Mutating a nanobody against an Mrr domain

A phenylalanine on a helix lay at the heart of this site, with a tryptophan and several charged residues around it. The target was a restriction endonuclease type IV Mrr domain-containing protein from Archangiaceae, and the binder a 117-residue nanobody. All structures and binding changes described here were predicted by a computational model, not observed.

Target sequence: MGRGKAVLRREYEALKKGGMEAHARGRRLEGLVYELLESESLSPRRNTRPPGEEIDMSFTDGHRHFLLEARWRARVSVGDVFAFRGKLEGKLAGTLGVFLYLGAEFSKGAIQAMTWGKGINTLLFSEHDLDDALSPGHSFREVLELKLRYAVSYGQCHATYRVIRDYWRTS

Starting nanobody: EVQLVESGGGLVQPGGSLRLSCAASGGTFRSLMSGWFRQAPGKEREFVAAIGWRSGRTAYADSVKGRFTISADNSKNTAYLQMNSLKPEDTAVYYCAKVNRYGDVDWGQGTLVTVSS

Here is the predicted structure of the unmutated complex.
Amino acid sequence: MGRGKAVLRREYEALKKGGMEAHARGRRLEGLVYELLESESLSPRRNTRPPGEEIDMSFTDGHRHFLLEARWRARVSVGDVFAFRGKLEGKLAGTLGVFLYLGAEFSKGAIQAMTWGKGINTLLFSEHDLDDALSPGHSFREVLELKLRYAVSYGQCHATYRVIRDYWRTS
Amino acid sequence: EVQLVESGGGLVQPGGSLRLSCAASGGTFRSLMSGWFRQAPGKEREFVAAIGWRSGRTAYADSVKGRFTISADNSKNTAYLQMNSLKPEDTAVYYCAKVNRYGDVDWGQGTLVTVSS
């Protein structure tokens, strides 16, 4: 039974209240995301770098391989996105990126950096996407698959799960 | 220790050209990706161009597409930015950036480009 999401959702809500030191919050978020991925059989593996505010792990759905980075910041800089895209350049060809941000906004430069180049190989997951993945009746797998299909069909890496779902229900 | 040094900046008239260079020194350094960023006074640092070390894939900000070309010489561990058809709005400090194998970004000190009559 996949009942662990209620606990994960409560933990996520507690982290959102703030007051925690940024590194400690990052470690807690890492654990939460790892447990979510593990609960959906996505075979997560932590990368063992010394921790900062960023989270760095990999996962697979048995067919595709992903590098995930999560950041919890008020603003995601162009440098943050550049670093992540650079990590993908060092991975096996066909590795996809999931950039999960929990915060208020991206700078214009960061949005451009997420979409630069001809090949979209990175999906942008917003706070709303994580909220939906933790909601009853939904899953991280569903969010991931829908965003991937939308990126294939329309070349957009940042449309949220809810927006895509609503769009395709009326089409 | 690895240091990134930009060169090639200066004063140029609108419509002119400049070539920026970014050399890495201080040992063996292999970047996964090299890029150029710029920052005008009072504005945020913005993406200009990037090139992947293995893929050779390039990318450009919309504002510079068709005018700027990024390249790299791996034997010299150097990245270049050829800037043609320069406009006053290109005036900025230009920074070289390189991503190492751990995903950390090294930044250069910057080189000033001024486009003015």

Numbering ran sequentially along each chain, without an antibody scheme. Initially, binder M33, F37, A97, V99 and V105 surrounded that phenylalanine, target F82, while binder F47 and A59 lay against target W116. Binder E44 and D104 formed salt bridges with target R75 and R49, respectively. Every mutation was made in the binder and judged against the working design, the best obtained so far.

1. In the A97M variant, the predicted interaction with the target was greatly weakened. The CDR3 alanine had rested against target F82, but with methionine no reliable complex emerged, leaving the cause uncertain.

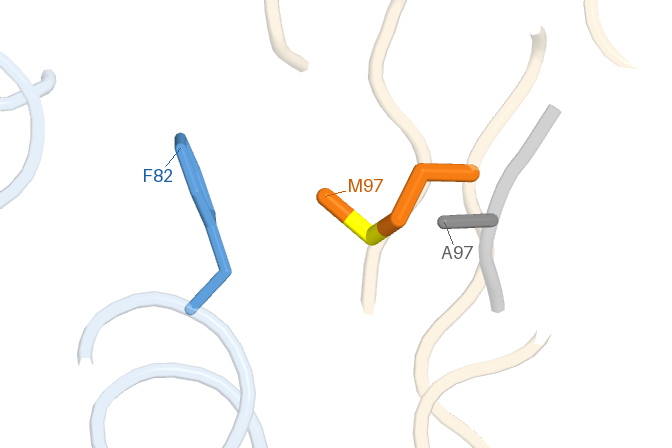
A97M beside target F82, with the old side chain in gray, the new in orange and target residues in blue. Only one of the repeated predictions is pictured each time, with dashes for its possible hydrogen bonds; the text follows the consensus of the predictions, so the two can differ.

2. Once S55R, V99F, Y102L and D104T were made, the binder was expected to grip far more loosely. The original residues had supplied a hydrogen bond to target E89, packing on its helix, and both a backbone hydrogen bond and a salt bridge to its R49. The variant could not be placed with confidence, and no single mutation could be blamed.

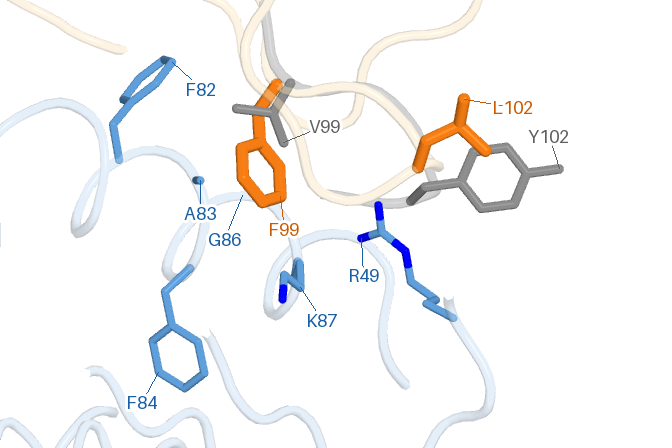
V99F and Y102L overlaid on the working design's pose, near target R49, F82 and A83.

3. Together, G52R, A97M, D104W and V105H sharply reduced predicted affinity. Large side chains replaced a glycine grazing target E89, two small residues on target F82 and the aspartate paired with target R49. No dependable pose resulted, as with A97M alone.

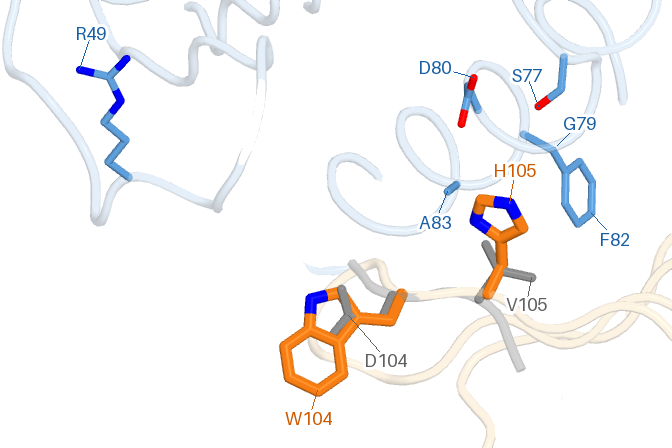
V105H and D104W near target R49, F82 and A83.

4. According to the model, G103F likely diminished binding. The CDR3 glycine had only brushed target A83 and K87, whereas phenylalanine packed against K87. That added contact may have been outweighed by the loss of glycine's backbone freedom.

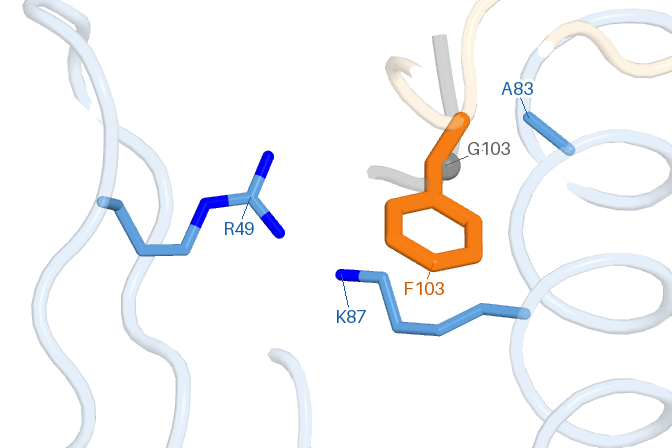
G103F with target R49, A83 and K87.

5. With D104E, the modelled interaction was essentially preserved. The longer glutamate kept the charge but lost the salt bridge to target R49, suggesting that this pairing contributed little. The working design retained aspartate.

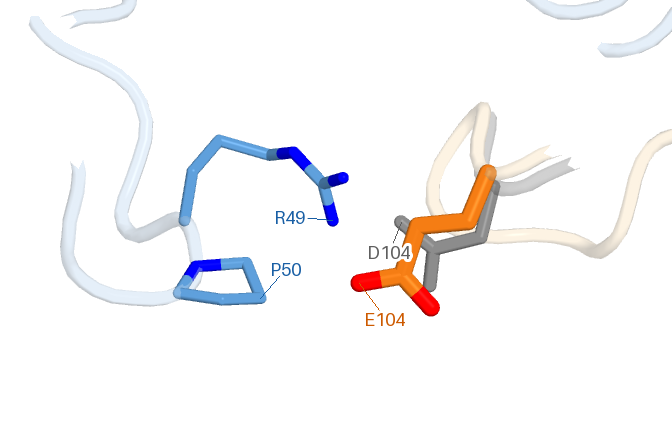
D104E with target R49 and P50.

6. After M33L, A97W, Y102Q and G103Y, the predicted grip was looser. L33 exchanged target F82 for W116, Q102 lost the hydrogen bond to target R49, and Y103 met target G86 and K87. W97 still packed on target F82, so bulk there did not always prevent a complex. The binder shifted, however, gaining some contacts but losing its E44 salt bridge, and the individual effects were inseparable.

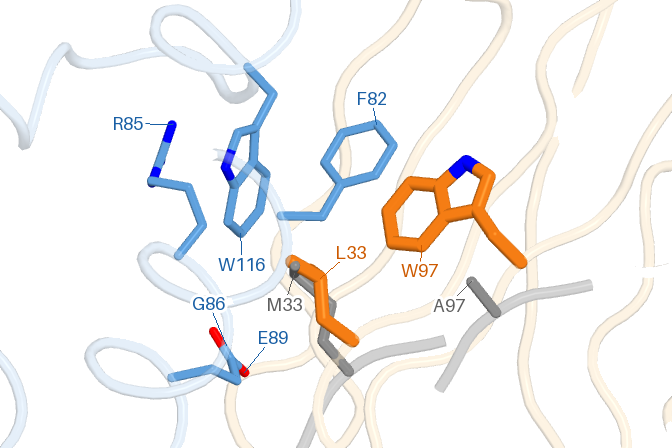
M33L and A97W near target F82, R85 and W116.

7. A59Y was predicted to enhance affinity. The CDR2 alanine had touched only target W116; tyrosine kept that contact, reached G117 and hydrogen-bonded to E89. A ring tipped with a hydroxyl plausibly suited this boundary between aromatic and acidic surface. Although binder M33 lost contact with target R85, this variant became the working design.

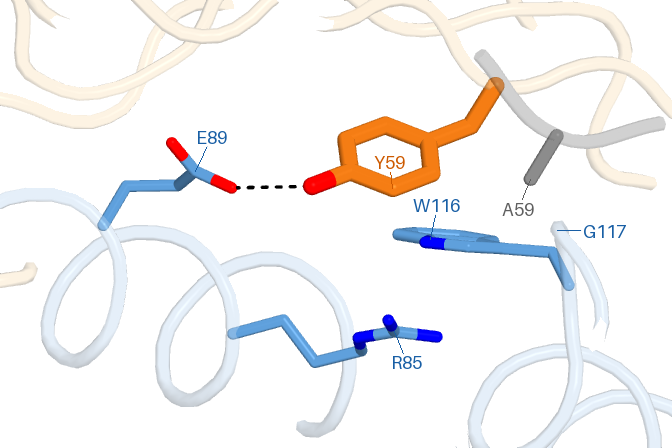
A59Y with target R85, E89, W116 and G117.

8. The model indicated that M33W, S55I, V99L and Y102I likely diminished binding severely. They enlarged two residues lying on the target helix and replaced two that had hydrogen-bonded to target E89 and R49. Crowding was possible, but there was no trustworthy pose in which to check.

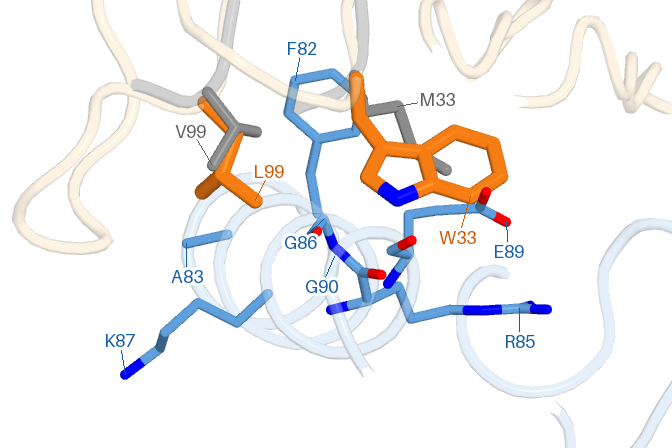
M33W and V99L overlaid on the working design's pose, near target F82, A83 and G86.

9. In the G35W variant, the computed interaction was weakened. The CDR1 glycine had scarcely reached target F82, whereas tryptophan packed on it and on G79. Binder F37 lost F82, binder F47 gained it, and Y59 lost its hydrogen bond, suggesting that the ring disturbed existing packing.

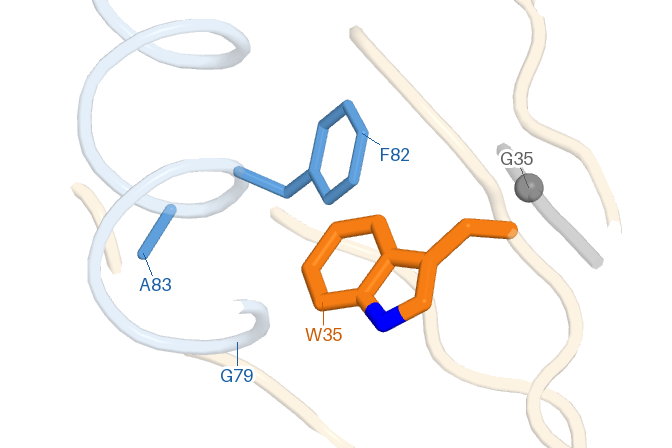
G35W with target G79, F82 and A83.

10. With G35Y, the binder was expected to hold the target far less tightly. Replacing the same glycine beside target F82 left no credible pose. Size alone could not explain why tyrosine fared worse than tryptophan.

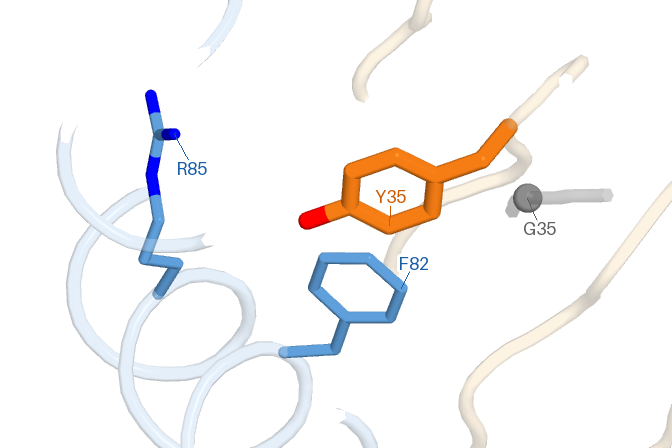
G35Y with target F82 and R85.

11. G103N lowered predicted affinity. Like phenylalanine, asparagine turned a glancing contact with target K87 into packing. That aromatic and polar replacements both lost ground suggested that the loop preferred glycine itself.

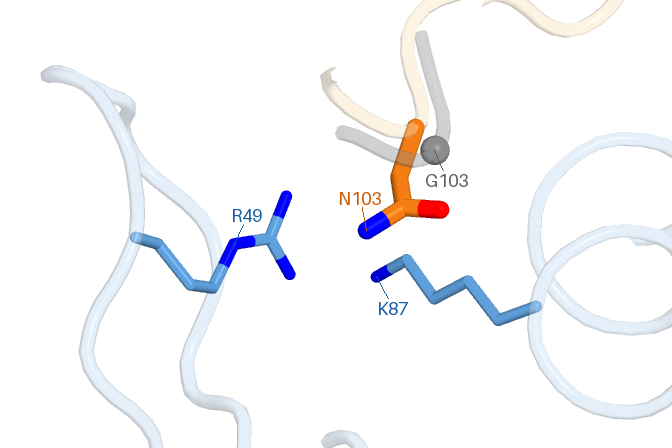
G103N with target R49 and K87.

12. In the model, V105W likely impaired binding heavily. The CDR3 valine had fitted against target F82 and A83, and the variant found no well-defined pose. A large ring probably lacked room there, consistent with the earlier design containing V105H.

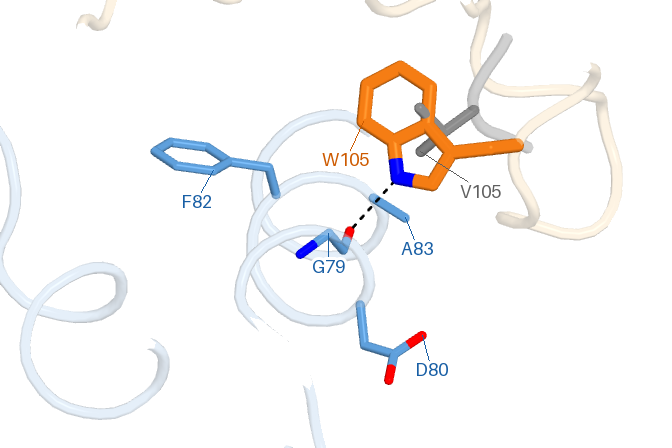
V105W with target G79, D80, F82 and A83.

13. With A50Y, the predicted interaction was weakened. The CDR2 alanine had been just within reach of target F82; tyrosine packed on it and hydrogen-bonded to target R85. Binder Y59 meanwhile lost its bond to target E89, so the two tyrosines may have competed for space.

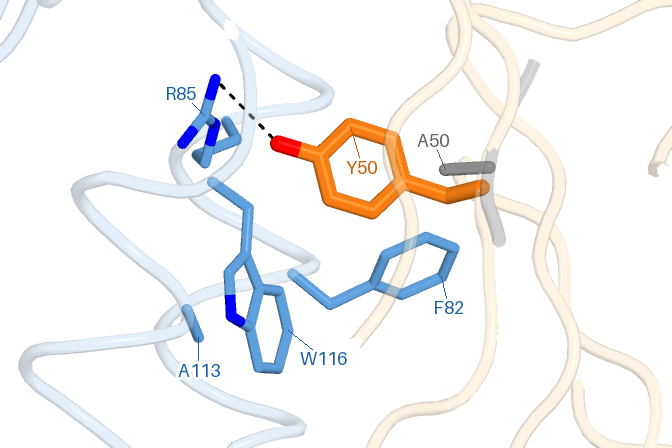
A50Y with target F82, R85, A113 and W116.

14. Once G35L, S55M, Y59R and V99A were made, the modelled grip was much looser. The mutations altered two positions beside target F82 and both hydrogen-bonding partners of target E89, and the pose became uncertain. G35L was a suspect, given the other replacements of that glycine, but was not tested alone.

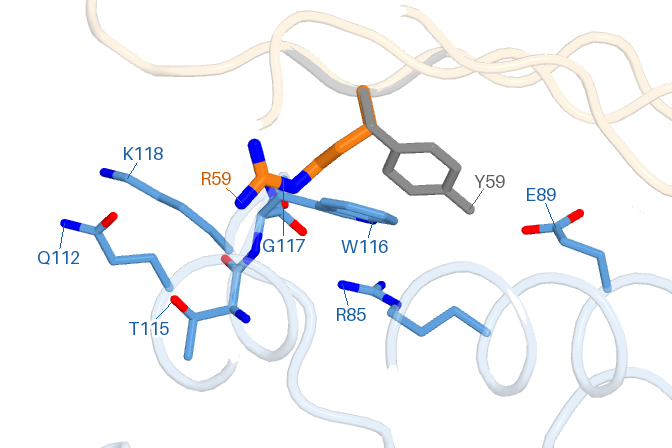
Y59R overlaid on the working design's pose, near target R85, E89 and W116.

15. The combination of L32I, S55E, Y59E and K98H reduced computed affinity. I32 added contact with target E89, while H98 lost a marginal one with target F82. Both new glutamates lost hydrogen bonds to E89, which may have repelled them, although E59 still touched target W116. Binder R57 also came near the like-charged target R85.

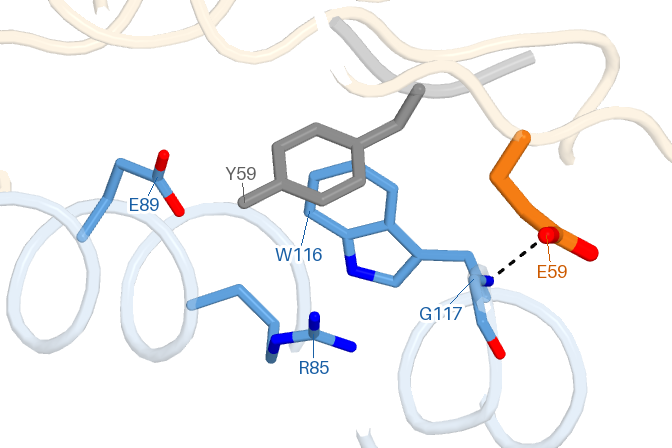
Y59E with target R85, E89, W116 and G117.

16. By the model's estimate, M33L, G52P, V99A and Y102W likely enhanced binding. In CDR1, L33 kept target F82 and G86, left E89 and added R85 and W116. P52 packed on target E89, which glycine had merely skimmed, while A99 withdrew from target A83 and G86 but kept F82. W102 traded a backbone hydrogen bond for packing on target R49, P50 and I55. Binder S55 and Y59 both lost their bonds to E89, so broader nonpolar contact probably compensated, though no mutation could be credited individually. All four were carried forward.

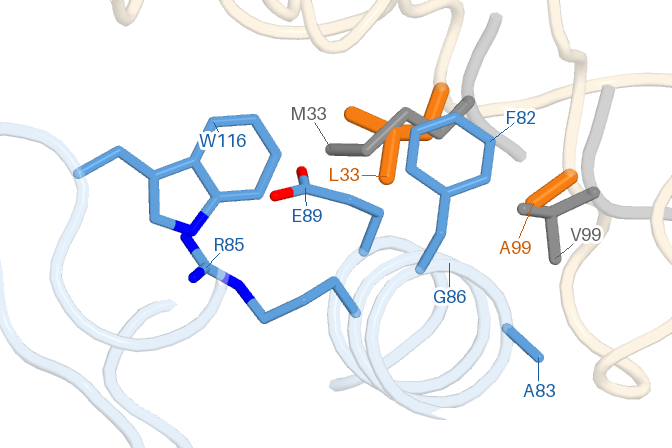
M33L and V99A near target F82, R85, G86 and W116.

The best design overall thus carried M33L, G52P, A59Y, V99A and Y102W. It was predicted to bind far better than the starting nanobody, with moderate confidence in its interface.

Final nanobody: EVQLVESGGGLVQPGGSLRLSCAASGGTFRSLLSGWFRQAPGKEREFVAAIPWRSGRTYYADSVKGRFTISADNSKNTAYLQMNSLKPEDTAVYYCAKANRWGDVDWGQGTLVTVSS

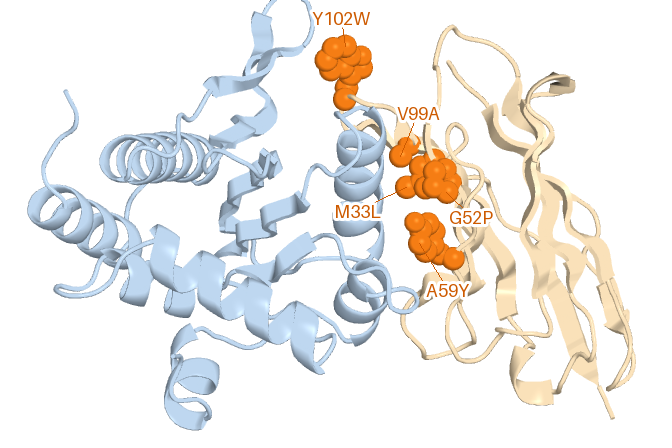
The final complex, with the target in pale blue, the binder in pale orange and side chains differing from the start as orange spheres.

The predictions favored a close nonpolar fit around target F82, supplied by binder L33, F37, A97, A99 and V105. Target W116 formed a second anchor, met by binder L33, F47, A50 and Y59. Tyrosine at 59 was the only improvement isolated by a single mutation, and it remained on W116 after its hydrogen bond was lost. The best combination also placed proline at 52 against target E89 and tryptophan at 102 across target R49, P50 and I55. Binder E44 and D104 kept their salt bridges, though the latter appeared dispensable.

The predictions disfavored replacing binder G35 or G103, enlarging A50, A97 or V105 and, less certainly, placing acids near target E89. Added contacts alone did not ensure a gain: the side chains best kept small were mostly those beside target F82, while large rings were accommodated farther out, at binder positions 59 and 102.